The binder covers a broad, largely acidic surface of a DUF1963 domain-containing protein from Wohlfahrtiimonas. On one side, a helical stretch of the target displays glutamates and aspartates around a patch of methionine and tyrosine. On the other, loops and short strands near the C-terminus mix further acidic groups with leucines, a phenylalanine and a tryptophan. Nothing here has been tested at the bench: all structures and all changes in binding are computed predictions.

Target sequence: MIPKELATLLSHTARRAIALTPTAAQVHHDLYASKIGGVPYFPKDALYPTNDDGVPLALLAQLNLSDIFKDAELLSACEQDAALKHLPKSGMLSFFYDITDDLMGLDLEKTGRGNGSAVHYFTEILPESALTQVPFEALRSHIQDDNADDYGALSIDQAVGLMASIKETLYELESESFGNPEIEAFKTALEAYTESLEDEDEEESVMMAIYDAVDATNYGHAVGGYPNFTQFDPRERAQNQQFLLLQIDSIGDVLIGDCGSIQFFMTMEALEQRDFNHVLYDWACG

Starting binder sequence: RDFIREYFRELHYLFIRLRPEEREEFLLELKEDFEYLYEEGLIDREEYLDFFFYYYRIWRRRRRR

Predicted complex (target, then binder):
Amino acid sequence: MIPKELATLLSHTARRAIALTPTAAQVHHDLYASKIGGVPYFPKDALYPTNDDGVPLALLAQLNLSDIFKDAELLSACEQDAALKHLPKSGMLSFFYDITDDLMGLDLEKTGRGNGSAVHYFTEILPESALTQVPFEALRSHIQDDNADDYGALSIDQAVGLMASIKETLYELESESFGNPEIEAFKTALEAYTESLEDEDEEESVMMAIYDAVDATNYGHAVGGYPNFTQFDPRERAQNQQFLLLQIDSIGDVLIGDCGSIQFFMTMEALEQRDFNHVLYDWACG
Amino acid sequence: RDFIREYFRELHYLFIRLRPEEREEFLLELKEDFEYLYEEGLIDREEYLDFFFYYYRIWRRRRRR
Repeated sequence: MIPKELATLLSHTARRAIALTPTAAQVHHDLYASKIGGVPYFPKDALYPTNDDGVPLALLAQLNLSDIFKDAELLSACEQDAALKHLPKSGMLSFFYDITDDLMGLDLEKTGRGNGSAVHYFTEILPESALTQVPFEALRSHIQDDNADDYGALSIDQAVGLMASIKETLYELESESFGNPEIEAFKTALEAYTESLEDEDEEESVMMAIYDAVDATNYGHAVGGYPNFTQFDPRERAQNQQFLLLQIDSIGDVLIGDCGSIQFFMTMEALEQRDFNHVLYDWACG
Repeated sequence: RDFIREYFRELHYLFIRLRPEEREEFLLELKEDFEYLYEEGLIDREEYLDFFFYYYRIWRRRRRR
């Protein structure tokens, strides 16, 4: 059980997020659905992302913001939030990764942009006649006809539809605080409390209770709020990448390595400018 | 302080390339090793607890599946 004082301070860290919940809808070929996997919405006139070998990247997820924000309650809740108010409320926001690489495009030697992932924001939702499926067909042919490996979170033939709603998330103990005073107050109190305990079993019990409470709120696919890290926070305080642009978690048919999660982070400044060219991509499993 | 973080940072990227059964076996061996080291006084409480919380977080996620 979490001591009352610690539970109160933890609750003061709460941040609003958009929960993205799987649906049963058949969305693999639905170019306009918010989804994980499947055939991407992609304009003919845009440059499709490829890895260094010229193989098209797979769609990890796309969010039809125009459709999502038809929900007036969700829109109002996001516009009241200091971070989520800056998320675009129309267009298509799409995330790509390299399913042909056994590290799914993770850049072990660099931070920031690489050819193993990409984020595209399309400000207008275009009619199907302005779209292309040629890069997806090339990727599918590469996997099926050339027998290339597929390390993706879903098979090339699968997709999972997403429905959006509002939730609250709690400070995650492995997360960088960026000097937030509510987080620092909680961390200071937690340290003082655990240092006062003579019995390591008591410390184990309190910390497990905190990890469990945070996991209960942060688990799942999401935009904004706190991440649910499998291992460690990849962010450095100086880079100031405070905003969780997307989290994809291992739920149902979606599997990231061995029960892991994927996150995309960016600075609030970049989000305010709608500059998606400097997004940190990371994943871990366990 | 960040003993476990520093120790596993090097192994993190190799760890994600292991097969699931290899990862589970590796974690169990580490748990037994850290328990032994702590019981023999070769690591202190802080070092042991850093590993314990690392192990617990991974164990929790694996059980969710």

The binder is a 65-residue minibinder with three helices. Helix 1 lies against target L103, L106, L108, F232 and W283. Helix 2 makes scattered contacts, while helix 3 runs along target E200 to D215 and ends in a cluster of arginines. Each mutant is made from the working design, the best sequence so far, and compared with it.

## Mutant 1: Y48→K

With Y48→K in helix 3, computed binding goes down, and the mutation is dropped. Binder Y48 only grazes target E204, and the mutant cannot be placed reliably on the target, so the contacts do not explain the loss. The tyrosine may help support the binder's own fold.

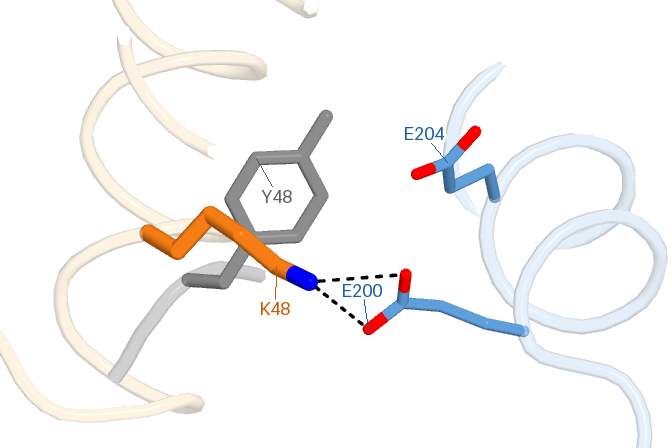
Binder Y48→K near target E200 and E204, with the old side chain in gray, the new one in orange and target residues in blue. In every panel, a dashed line is a polar contact in that particular model; the description keeps to bonds found in a majority of the models.

## Mutant 2: I16→F

I16→F in helix 1 leaves computed binding about level and is not kept. The isoleucine rests against target L103, W283 and C285. Phenylalanine retains the first two and trades C285 for target L106 and A284. This hydrophobic patch seems to have room for a ring without rewarding it.

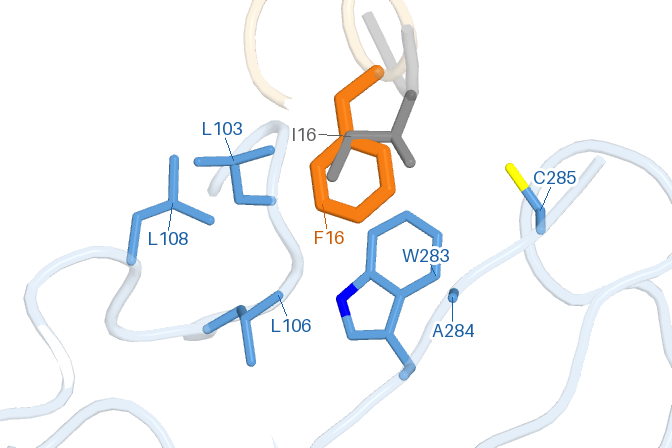
Binder I16→F among target L103, L106, L108, W283, A284 and C285.

## Mutant 3: Y13→R

The calculation is indifferent to Y13→R, so the working design stands. Binder Y13 lies against target L106 and L108, whereas arginine only brushes L108. Elsewhere, binder I58 meets target T230, and binder R62 loses its hydrogen bond to the backbone of target G286. An aromatic ring over these leucines appears dispensable.

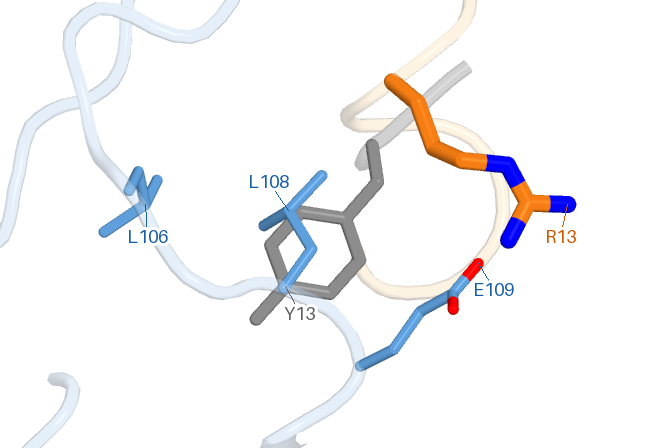
Binder Y13→R beside target L106, L108 and E109.

## Mutant 4: I16→R

I16→R makes little difference to computed binding and is set aside. Arginine gives up target C285 but still meets L103 and W283, probably through the nonpolar stem of its side chain. Binder R61 meanwhile exchanges a hydrogen bond to target T230 for contact with C259.

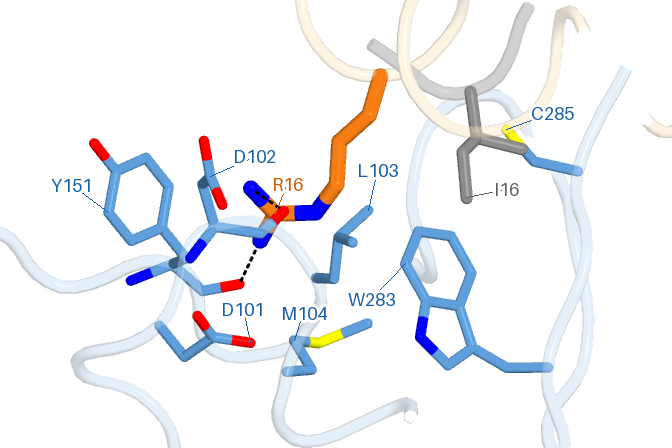
Binder I16→R with target residues including D102, L103, W283 and C285.

## Mutant 5: R60→Y

R60→Y in helix 3 is disfavored by the calculation, and arginine stays. Binder R60 forms salt bridges with target D212 and D215, lies against Y211 and hydrogen-bonds to its backbone. The mutant's position is uncertain, but a neutral tyrosine cannot replace charge pairing with these aspartates, which is a likely reason for the decline.

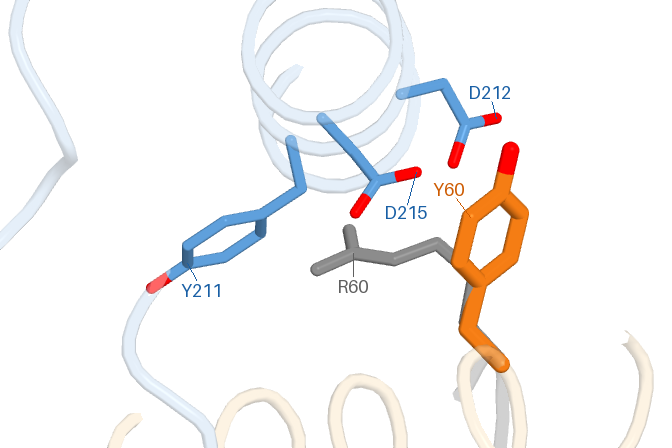
Binder R60→Y next to target Y211, D212 and D215.

## Mutant 6: F15→S/I16→L

Computed binding holds roughly steady with F15→S/I16→L, and neither mutation is adopted. Binder F15 touches G286, the target's last residue, while serine finds no lasting partner. Leucine at binder position 16 keeps target L103 and W283 but loses C285. Binder R45 and R62 also lose hydrogen bonds to the backbones of target E198 and G286, respectively. Either these contacts count for little or the two mutations offset each other.

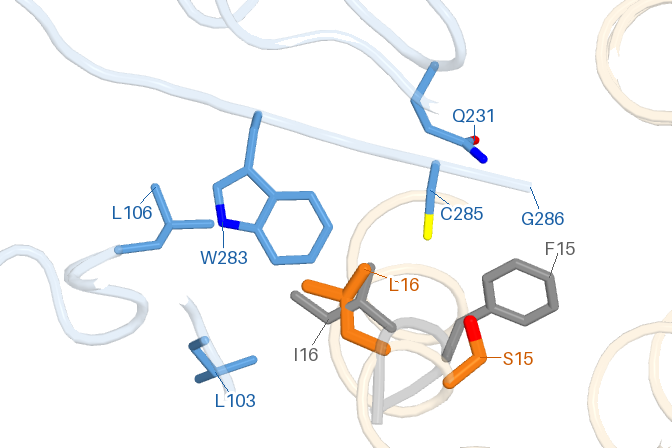
Binder F15→S/I16→L with target L103, L106, Q231, W283, C285 and G286.

## Mutant 7: Y38→N/R61→T

The pair Y38→N/R61→T lowers computed binding and is discarded. Binder Y38, in helix 2, hydrogen-bonds to target E200. Binder R61 forms a salt bridge with target D249 and hydrogen bonds with T230 and the backbones of C259 and G260. No dependable placement emerges for the mutant. Threonine is uncharged and probably too short to sustain the arginine's network, but the loss cannot be assigned to either mutation alone.

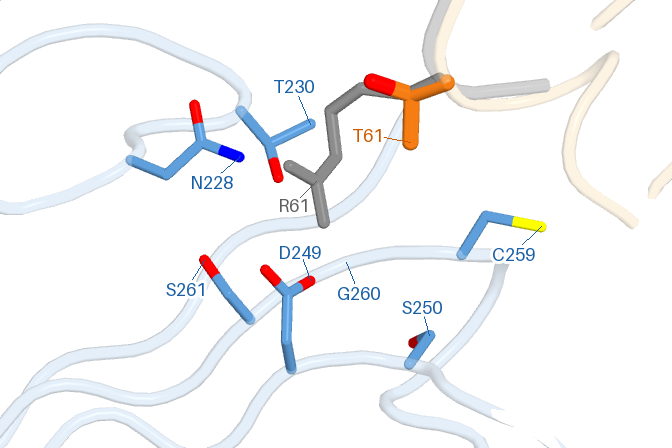
Binder R61→T amid target N228, T230, D249, C259 and G260.

## Mutant 8: Y56→R/R57→F

Computed binding falls sharply with Y56→R/R57→F, so both original residues remain. Binder Y56 lies on target M208 and hydrogen-bonds to D212. Binder R57 pairs with target E174, leans on Y211 and hydrogen-bonds to the backbone of Q231. The mutant's contacts are too uncertain to describe. It still offers an aromatic residue and an arginine, in reversed order, which suggests that exact placement matters more here than overall composition.

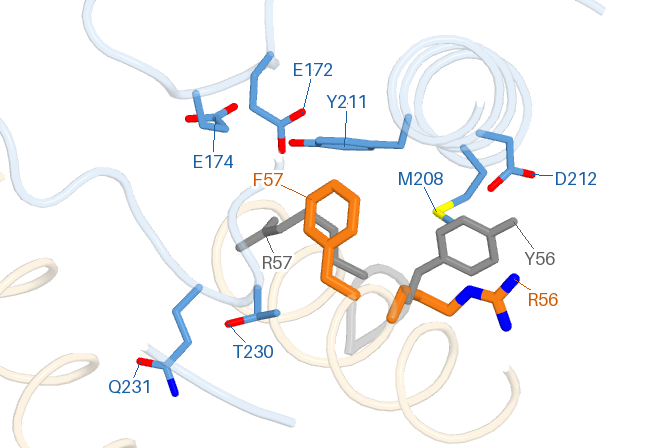
Binder Y56→R/R57→F facing target E172, E174, M208, Y211, D212, T230 and Q231.

## Mutant 9: F26→M/E47→F

F26→M/E47→F is neither favored nor disfavored by the calculation and is not retained. Neither binder position has a stable contact with the target before or after, consistent with the flat result. A new hydrogen bond from binder R65 to the backbone of target V254 brings no evident benefit.

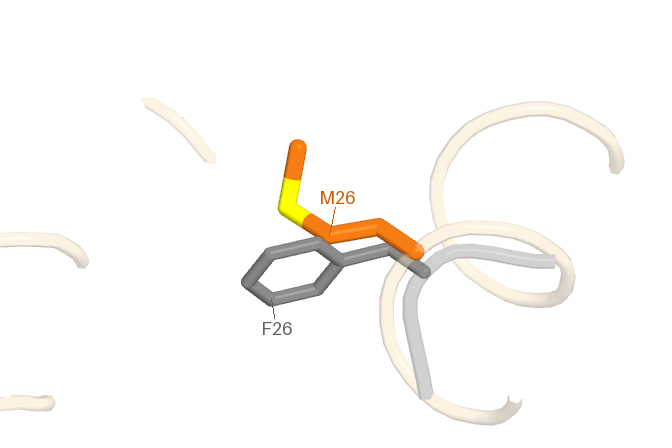
Binder F26→M, with no target residue near enough to be shown.

## Mutant 10: R17→D

Reversing a charge with R17→D hardly moves computed binding, and the working design keeps arginine. The salt bridge to target D102 gives way to two negative charges close together, while binder R9 gains contact with target F232 and binder R61 with target C259. Those gains may compensate, or water may screen the charges at this site.

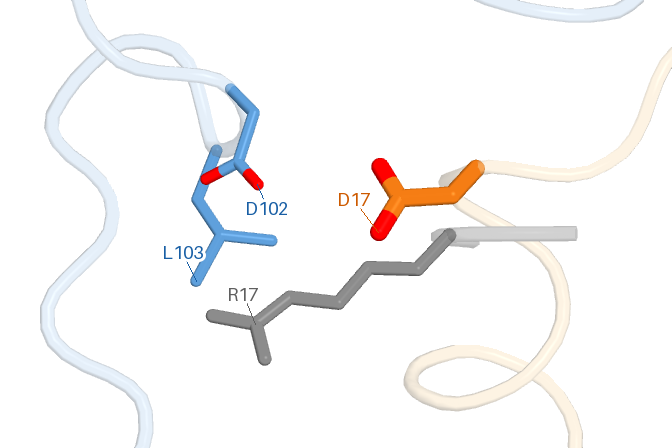
Binder R17→D beside target D102 and L103.

## Mutant 11: Y13→V/F53→L

With Y13→V/F53→L, computed binding goes up, and both mutations enter the working design. Valine keeps target L108 and releases L106. In helix 3, binder F53 spans target E203, E204, M207 and Y211, whereas the smaller leucine meets M207 and E174.

Nearby, binder R45 gains salt bridges with target E200 and E204, and its backbone hydrogen bonding moves from target L197 and E198 to E200. Binder R5 loses target F232. Leucine may let helix 3 settle more comfortably against the target helix, but neither mutation is tested alone, so the credit belongs to the pair.

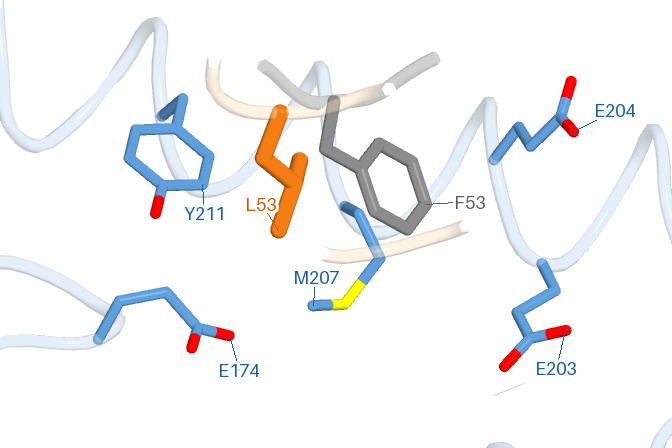
Binder F53→L among target E174, E203, E204, M207 and Y211.

## Mutant 12: I16→P

I16→P produces no clear change in computed binding and is not carried forward. Isoleucine's contacts with target L103 and W283 shrink to a glancing touch on W283. Binder H12 loses target Q231, and at target F232, binder I4 gains contact as binder Y54 loses it. Proline usually disturbs a helix, so its acceptance suggests that the predicted interface depends little on this side chain.

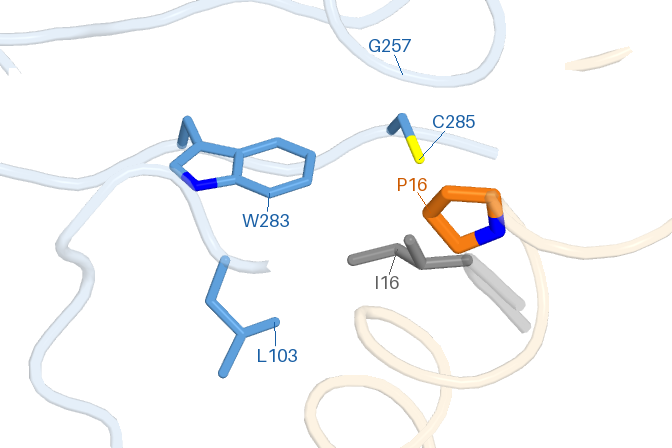
Binder I16→P near target L103, G257, W283 and C285.

## Mutant 13: H12→K

H12→K is strongly favored by the calculation and joins the working design. Histidine hydrogen-bonds to target Q231 and touches A284. Lysine keeps A284 and, in place of the Q231 contact, forms a salt bridge with target D282. It is longer than histidine and reliably positive at neutral pH, so reaching this aspartate is the likeliest source of the gain.

Elsewhere, binder R23 meets target G286 and binder Y48 hydrogen-bonds to target E204. Binder R45 loses its salt bridges with target E200 and E204, which suggests that they are not essential.

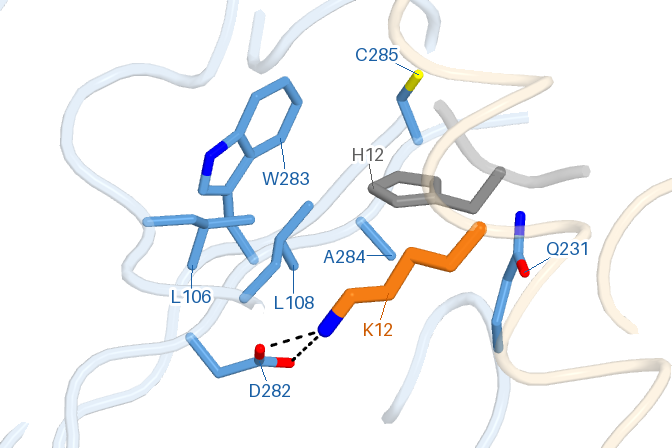
Binder H12→K with target residues including Q231, D282, W283 and A284.

## Mutant 14: R57→D

R57→D sends computed binding down and is rejected. In the working design, binder R57 pairs with target E172, hydrogen-bonds to the backbones of L173 and Q231, and lies against Y211, T230 and Q231. Aspartate retains only Y211, and binder L53 loses target E174. A short, negative side chain seems poorly suited to a site lined by glutamates and backbone carbonyls. Binder R45 regains its salt bridges with target E200 and E204 without rescuing the mutant.

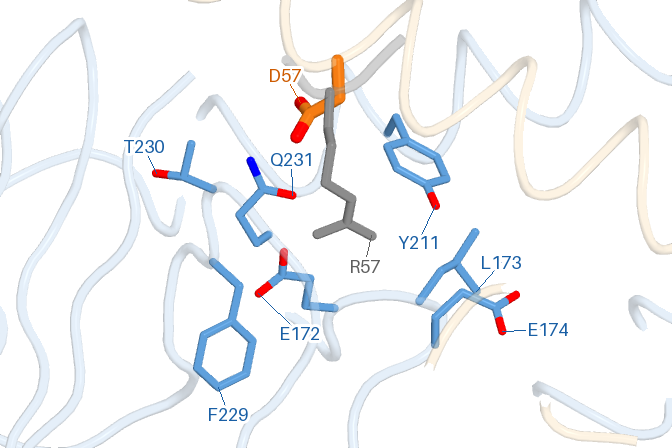
Binder R57→D surrounded by target E172, L173, E174, Y211, T230 and Q231.

## Mutant 15: F8→K

Computed binding rises with F8→K, which becomes part of the working design. Both side chains rest against target F232, so the direct contacts leave the gain unexplained. Lysine can lay its carbon chain along an aromatic ring or attract the ring with its charge, and extra positive charge may suit this acidic target. Farther away, binder R45 again forms salt bridges with target E200 and E204, while binder Y48 loses its hydrogen bond to the latter.

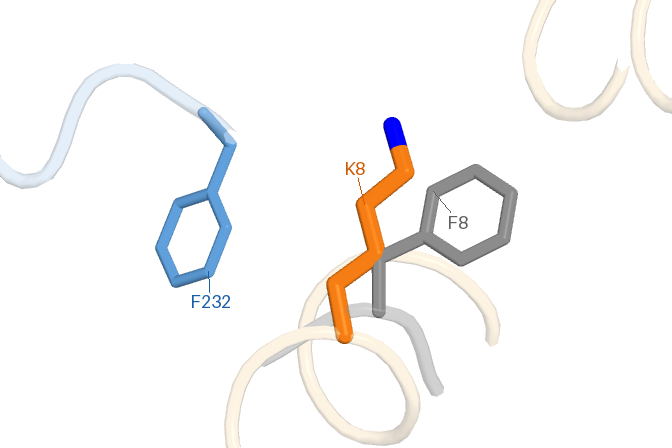
Binder F8→K against target F232.

## Mutant 16: D50→R

After D50→R, computed binding is much the same, and aspartate stays. The mutation removes a negative charge close to target E174, but the arginine finds no consistent partner. Small shifts run both ways: binder I4 gains target F232, for example, while binder R9 and K12 lose it. The apparent repulsion probably costs little.

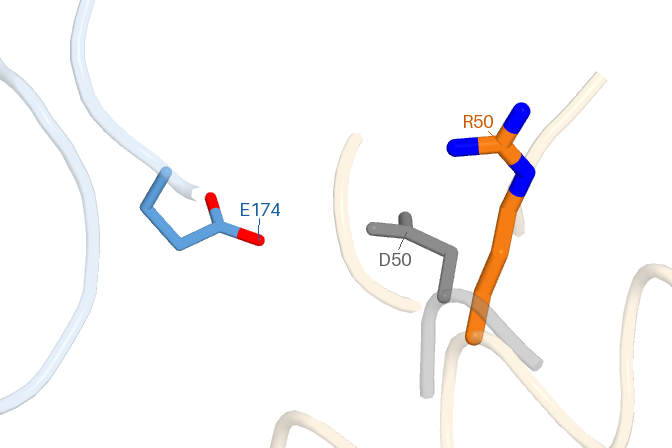
Binder D50→R near target E174.

## Mutant 17: F15→M

The calculation disfavors F15→M, leaving phenylalanine in place. The ring sits against target G286, whereas methionine only skims Q231, C285 and G286. Binder R9 loses target F232 and binder R45 loosens its contact with target E200, although binder R23 gains a salt bridge with target D258. Because serine at position 15 is tolerated alongside I16→L in an earlier background, loss of the ring is not a sufficient explanation, and the cause remains unclear.

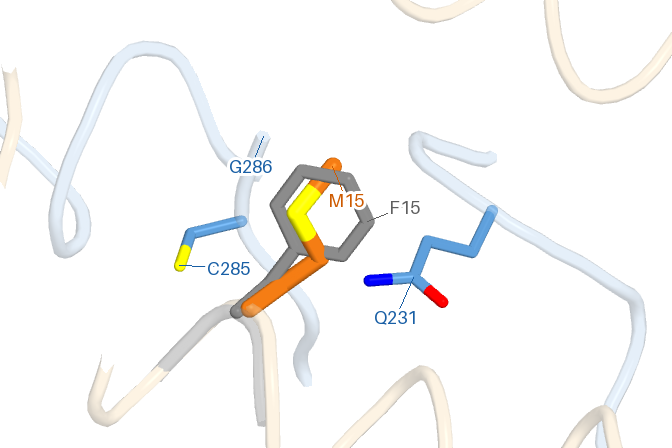
Binder F15→M beside target Q231, C285 and G286.

## The final design

The best design overall is mutant 15, which carries F8→K/H12→K/Y13→V/F53→L. Its computed binding is far above that of the starting binder, and its interface is predicted with confidence.

Final binder sequence: RDFIREYKRELKVLFIRLRPEEREEFLLELKEDFEYLYEEGLIDREEYLDFFLYYYRIWRRRRRR

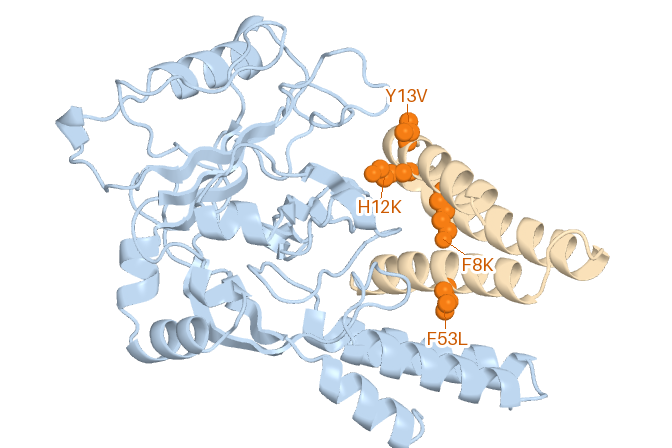
The whole final complex, with the target in pale blue, the binder in pale orange and the side chains that differ from the start as orange spheres.

## What this target wants from a binder

The predictions favor long, positive side chains placed within reach of particular acidic groups. The clearest case is lysine at binder position 12, opposite target D282. Lysine is also preferred to phenylalanine at binder position 8, beside target F232. Charge alone is not enough, since adding arginine at binder position 13, 16 or 50 brings no predicted gain, and reversing the charge at 17 has little cost.

Helix 3 carries much of the modelled interface. The calculation favors keeping binder R57 near target E172 and E174, and binder R60 near target D212. Binder R61 at target D249, Y56 at target M208 and D212, and the helix 2 residue Y38 at target E200 also look worth preserving, though their evidence comes only from double mutants. Among the hydrophobic contacts, binder V13 at target L108 and binder L53 at target M207 are favored together over the original aromatics. Binder position 16 accepts very different side chains.

The predictions argue against an acidic residue at binder position 57, tyrosine at 60, and especially reversing the aromatic and arginine order at 56 and 57. They also favor keeping Y48 over lysine and F15 over methionine, even though both binder residues have only modest contact with the target.